The starting design is a nanobody against thiamine diphosphokinase from Bacteroides heparinolyticus.

Target sequence: METNDGGGGQMTVKNIHNKAEAVVLANGEYPAHPLPSEVLAKAPYVVCCDGAADEYIRRGNIPDAIIGDGDSLSKENMLRYGHLLHRINDQETNDQTKAVNFLLAQGKQRIAILGATGKREDHTLG

Starting nanobody: QVQLQESGGGLVQAGGSLRLSCAASGSTSRIINYDWDRQAPGKQRELVATIRSDGSTNYADSVKGRFTISRDNAKNTVYLQMNSLKPEDTAVYYCNATKPISIHIFRNYWGQGTQVTVSS

Predicted starting complex, target first:
Amino acid sequence: METNDGGGGQMTVKNIHNKAEAVVLANGEYPAHPLPSEVLAKAPYVVCCDGAADEYIRRGNIPDAIIGDGDSLSKENMLRYGHLLHRINDQETNDQTKAVNFLLAQGKQRIAILGATGKREDHTLG
Amino acid sequence: QVQLQESGGGLVQAGGSLRLSCAASGSTSRIINYDWDRQAPGKQRELVATIRSDGSTNYADSVKGRFTISRDNAKNTVYLQMNSLKPEDTAVYYCNATKPISIHIFRNYWGQGTQVTVSS
Repeated sequence: METNDGGGGQMTVKNIHNKAEAVVLANGEYPAHPLPSEVLAKAPYVVCCDGAADEYIRRGNIPDAIIGDGDSLSKENMLRYGHLLHRINDQETNDQTKAVNFLLAQGKQRIAILGATGKREDHTLG
Repeated sequence: QVQLQESGGGLVQAGGSLRLSCAASGSTSRIINYDWDRQAPGKQRELVATIRSDGSTNYADSVKGRFTISRDNAKNTVYLQMNSLKPEDTAVYYCNATKPISIHIFRNYWGQGTQVTVSS
């Protein structure tokens, strides 16, 4: 069941079967494969890491929250949706970890992380 | 389905004021924000102001301090008060409403636009 397909940002098959309560959409490569795309589409709660929100919104969606400093958001989306931006004062963690912690603080347990790699090959640290 | 009708445009001298109205009708419950956008001849459409369901607002830098967006929920109407108008404010002004249609999915509804012309 487990695959080693080498694609960044994809969930494992077993994570899909557990039905996520929330999704973190990281600012890597936007999910393109059918299973991760379905997980994102059906998620009851979606948090975008910074600039991932621009692509999510361009595709006709609105996230529940955005985690980051806002540097990667377009001016229009910052004006319209900047109220969803949460700047978490934790200099020791990246935006993905901040988004997971944000969800855990709300009581979400089954969290899927999508779009985590693919844009910054020199920054894929695991 | 949401329908939007703008009004209040016209010709005004530089330094003058206009108030635009956008009356929303149809299925207007659960609209999460209204925007005013504008488009001048030969230019790309730009977002001017937004107001959210909680009453918070944001403005493009080019209009901050001169324009005020507001809403009257009882009338389902959004306003754009435009003061200290400049010739570069000349454009067709469009009202836009954003409404969720399912979880995370939204639709934008646009009015027909109203012309604002600021003479020097």

Numbering runs sequentially along each chain, not by an antibody scheme. All structures, and all verdicts on whether binding rises or falls, are computed rather than measured.

In CDR3, the binder's I103, H104 and F106 lie against a patch of target loop and strand around P44 and I62. The binder's L47, R52 and N58 meet a helical patch bearing target E76, L79, R80 and H83, where binder D35 and R45 form salt bridges with R80 and E76 respectively. Each variant is made from, and compared with, the best design so far, called the template.

Problem. What is the predicted binding outcome of D35→R/T50→S/Y59→I/F106→M?

Solution. A large reduction, with no reliable pose. Binder D35 pairs with target R80, so arginine here would face a like charge. Binder F106 rests against target I57, G60, N61 and I62, while T50 and Y59 in CDR2 only graze the helical patch. Repulsion is a plausible cause, but the changes cannot be separated.

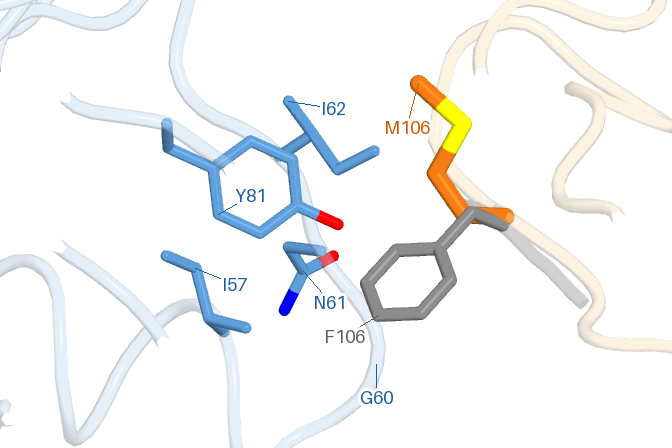
F106→M laid onto the template's pose near target I57, G60, N61 and I62, with the old side chain gray, the new one orange and target residues blue. Here and below, any dashes link polar atoms that lie close in one sampled model; a bond that most other predictions lack is treated as absent in the text.

Problem. Should I expect P100→R/I105→V to boost binding?

Solution. Yes, a large boost is predicted. In CDR3, neither proline nor arginine at 100 holds a lasting contact with the target, and valine at 105 brushes target G60 and N61 as isoleucine does. These contacts do not explain the gain. This variant becomes the template.

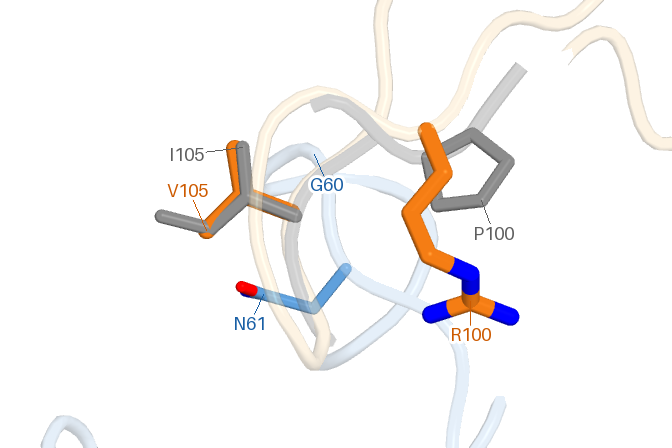
P100→R/I105→V, with target G60 and N61.

Problem. True or false: N58→H/Y59→R weakens predicted binding.

Solution. True, and greatly so. In the template's CDR2, N58 lies against target L79 and hydrogen bonds to its backbone, while Y59 only skims that leucine. The variant cannot be placed with confidence. Histidine may fit poorly where the small amide sits, or arginine may be unwelcome near target R80.

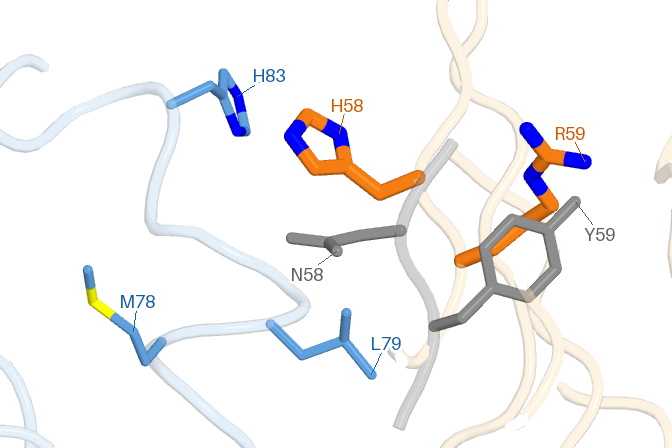
N58→H/Y59→R, with target M78, L79 and H83.

Problem. Tighter or looser binding after T28→I/R30→G/T98→V/I103→P?

Solution. Looser, by prediction. CDR1 positions 28 and 30 make no stable target contact before or after. In CDR3, valine at 98 loses a faint touch on target Y81, and proline at 103 gives up the packing on target P44. Binder I32 also leaves target I62, and binder F106 leaves target I57. Thinner packing may explain the decline, but no single change can be blamed.

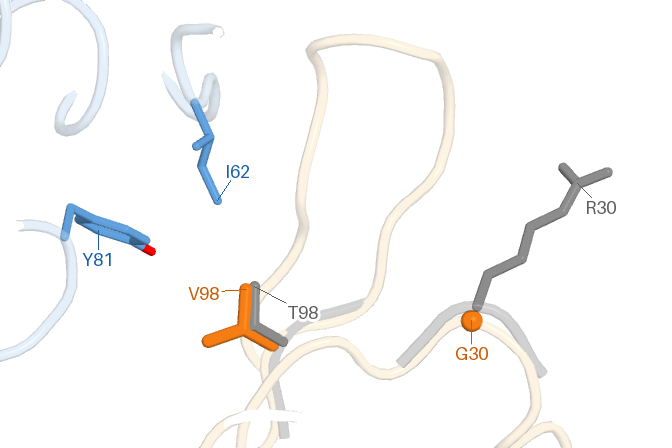
R30→G/T98→V, with target I62 and Y81.

Problem. Should I expect N33→D to leave binding intact, or change it?

Solution. Expect it to change, much for the worse. N33, in CDR1, lightly touches target R80 and Y81. An acid near arginine might look attractive, yet no dependable pose emerges. Such light contacts do not explain the loss, though stripping water from a poorly paired carboxylate is one possible cost.

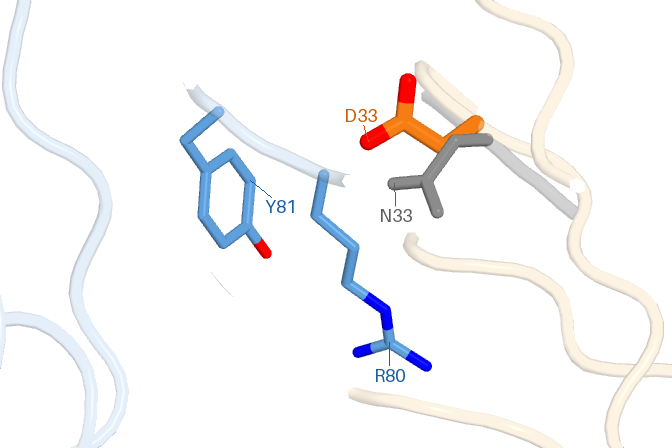
N33→D, with target R80 and Y81.

Problem. What does H104→L/V105→S do to predicted binding?

Solution. It reduces it sharply, leaving the pose uncertain. Binder H104 nestles against target P44, Y45 and V46, hydrogen bonds to D64 and the A43 backbone, and pairs its own backbone with that of target I62. Leucine's side chain cannot hydrogen bond, which probably matters, although serine at the lightly engaged position 105 may contribute.

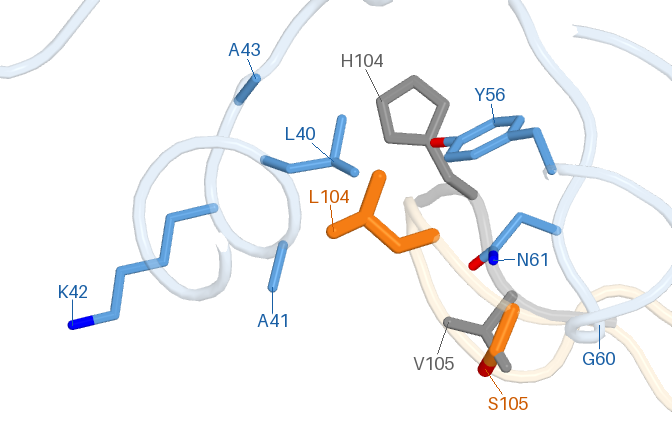
H104→L/V105→S laid onto the template's pose, near target A43, Y56, G60 and N61.

Problem. Should I expect R52→G/I103→T to strengthen binding?

Solution. No, expect a steep decline. R52, in CDR2, hydrogen bonds to the backbone of target R80 and leans on H83, whereas glycine hardly reaches H83. Threonine at binder 103 only grazes target A43 and P44. The pose shifts: binder I32 and N33 pick up target H83 and binder T50 meets R80, but binder N58 loses its hydrogen bond to L79 and binder L47 leaves E76. The larger side chains may help hold the original orientation.

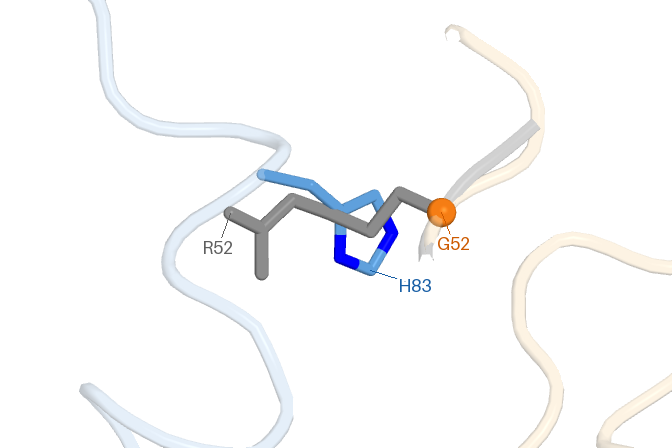
R52→G beside target H83, with the template laid onto the variant's pose.

Problem. True or false: R52→I makes the nanobody a weaker binder.

Solution. True, it is predicted to be weaker. Isoleucine keeps the packing on target H83 but loses the hydrogen bond to the R80 backbone, suggesting that bulk alone is not enough here. Elsewhere, binder F106 loses packing on target I57 and G60, while binder R45 gains a salt bridge to target E76 but nears the like charge of R80.

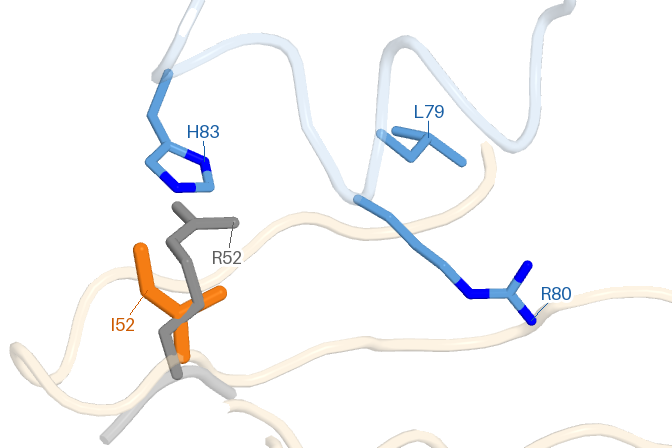
R52→I, with target L79, R80 and H83.

Problem. Is binding tighter or looser after D35→L/N58→S/Y59→F/F106→D?

Solution. Far looser, as modelled, and no trustworthy pose is found. Leucine at 35 cannot form the salt bridge to target R80, serine at 58 may fall short of the target L79 backbone, and aspartate at 106 would put a charge beside the target's nonpolar I62. Any of these could hurt, and a part for Y59→F cannot be excluded.

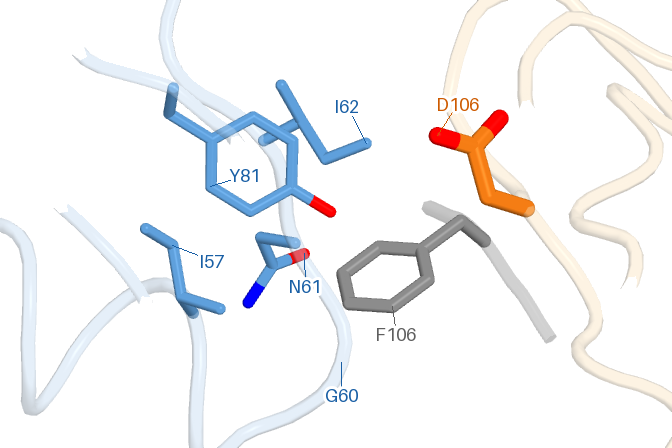
F106→D laid onto the template's pose, near target I57, G60, N61 and I62.

Problem. Should R52→L/H104→F preserve binding, or alter it?

Solution. Alter it, with a large predicted loss and no convincing pose. Both changes keep bulk but remove polar groups. Leucine cannot copy arginine's hydrogen bond to target R80, nor can a phenyl ring copy histidine's to target A43 and D64. These sites seem to need more than filling, though each one's share is unknown.

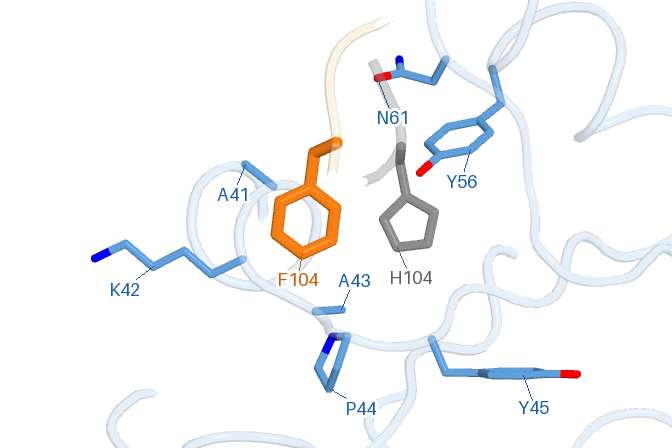
H104→F laid onto the template's pose, near target A43, P44, Y45 and Y56.

Problem. What is the binding outcome of F106→V?

Solution. A predicted improvement. Valine keeps the backbone hydrogen bond with target G60 and still sits against G60 and I62. Packing on target I57 and N61 disappears, as does that of binder I32 on I62. The aromatic ring appears dispensable. The contacts do not show why valine does better, but its β-branched side chain may favor an extended backbone suited to pairing. This variant is the new template.

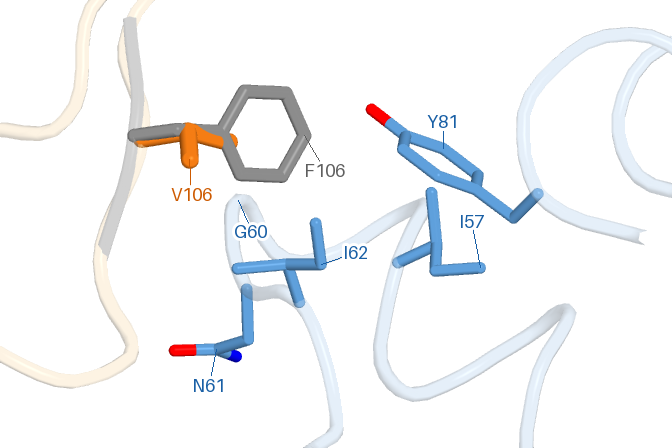
F106→V, with target I57, G60, N61 and I62.

Problem. Should I expect a boost from V106→P?

Solution. No, expect a large drop. Proline rests on target N61 and I62, but the backbone hydrogen bond with G60 is gone. Proline has no amide hydrogen to donate and restricts the backbone, so the lost pairing is a likely cause. Binder L47 and D37 also lose contact with target E76. Valine stays.

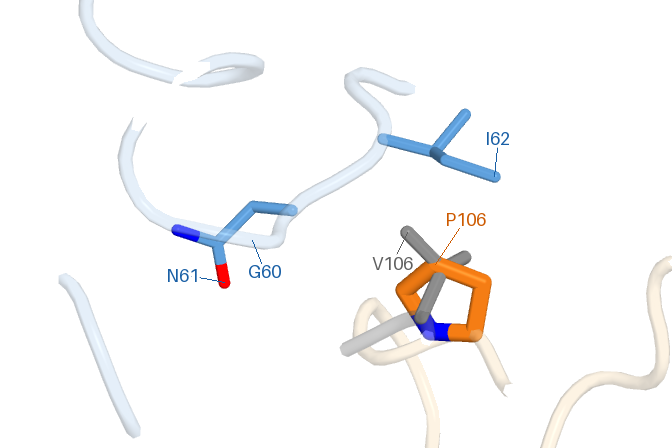
V106→P, with target G60, N61 and I62.

Problem. True or false: R30→G/T98→I/I103→P/N108→Q weakens binding.

Solution. False, it is predicted to strengthen it. Binder I98 packs against target R80, where threonine only brushes Y81, and binder Q108 lightly touches R80 too. Binder R45 gains a salt bridge with target E76. Position 30 still has no lasting contact, and proline at 103 trades packing on target P44 for a graze of I62.

R30→G and I103→P also appear in the losing variant with T28→I/T98→V, so they do not decide the outcome alone. Isoleucine's longer reach may help, but the other changes and the template differ as well. All four changes enter the template.

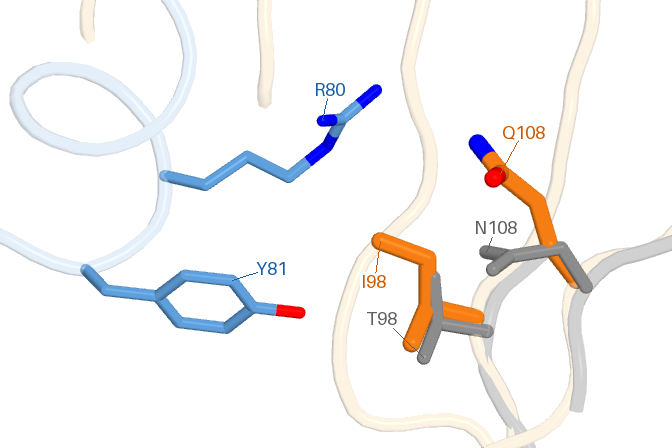
T98→I/N108→Q, with target R80 and Y81.

Problem. Tighter or looser after D35→Y/N58→D/Y59→H/P103→V?

Solution. Much looser, by prediction. Binder Y35 still lies against target R80 but has no salt bridge, and binder D58 still meets target L79 but has no hydrogen bond to its backbone. Binder H59 and V103 make only glancing contact. Binder D37 takes up a salt bridge with R80, while R45 loses its own with E76, and binder I98 moves from R80 to target Y81. The new pairing apparently cannot offset the combined losses.

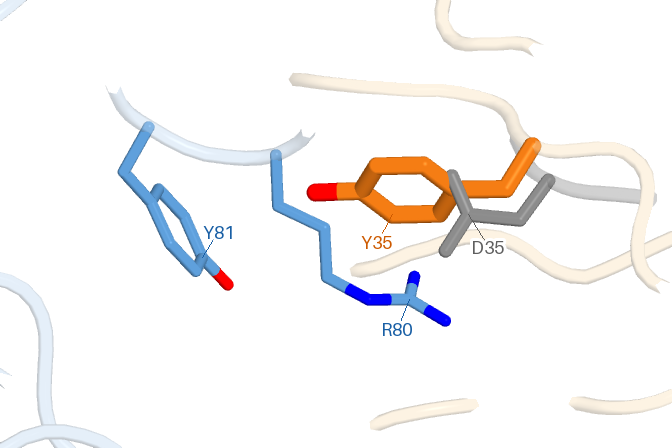
D35→Y, with target R80 and Y81.

Problem. Should I expect T50→R to leave binding as it is, or change it?

Solution. Expect a severe change for the worse, with no credible pose. T50, in CDR2, only skims target L79 and R80. A long, positive side chain here probably crowds the interface or repels R80. A light contact need not mean there is room to spare.

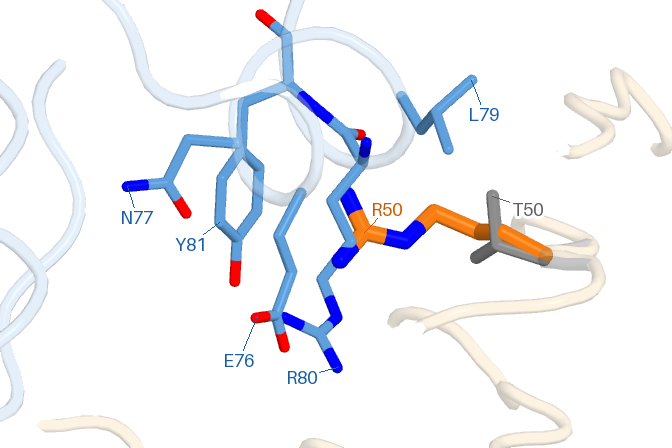
T50→R laid onto the template's pose, near target E76, L79 and R80.

The best design carries R30→G/T98→I/P100→R/I103→P/I105→V/F106→V/N108→Q. It is predicted to bind far better than the start, with a confidently modelled interface.

Final sequence: QVQLQESGGGLVQAGGSLRLSCAASGSTSGIINYDWDRQAPGKQRELVATIRSDGSTNYADSVKGRFTISRDNAKNTVYLQMNSLKPEDTAVYYCNAIKRISPHVVRQYWGQGTQVTVSS

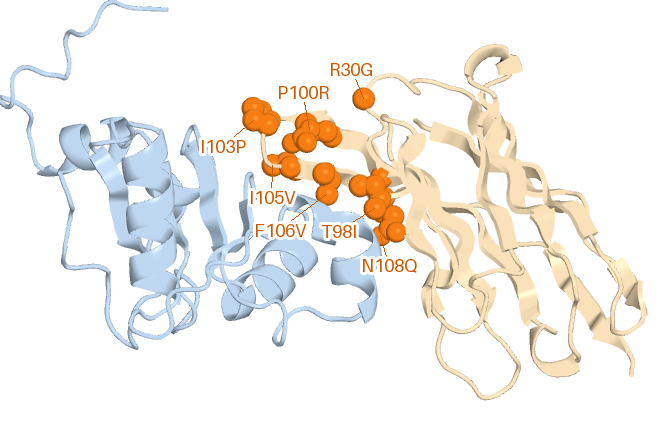
The final complex, with the target pale blue, the binder pale orange and side chains that differ from the start as orange spheres.

On the helical patch, the predictions favor surrounding target R80 with an acid at binder 35 and aliphatic side chains at 47 and 98, while binder R45 pairs with target E76. They favor asparagine at binder 58 for the target L79 backbone, and arginine at binder 52, which in the final design both packs against and hydrogen bonds to target H83.

On the loop and strand patch, they favor histidine at binder 104, combining packing with hydrogen bonds, and a compact nonpolar residue at 106 whose backbone can pair with target G60. Binder R100 and V105 are favored together, for reasons their contacts leave open.

The predictions argue against proline at binder 106, aspartate at 33, arginine at 50 and isoleucine at 52. Less directly, since those changes come in groups, they also argue against giving up the polar side chains at 35, 58 and 104.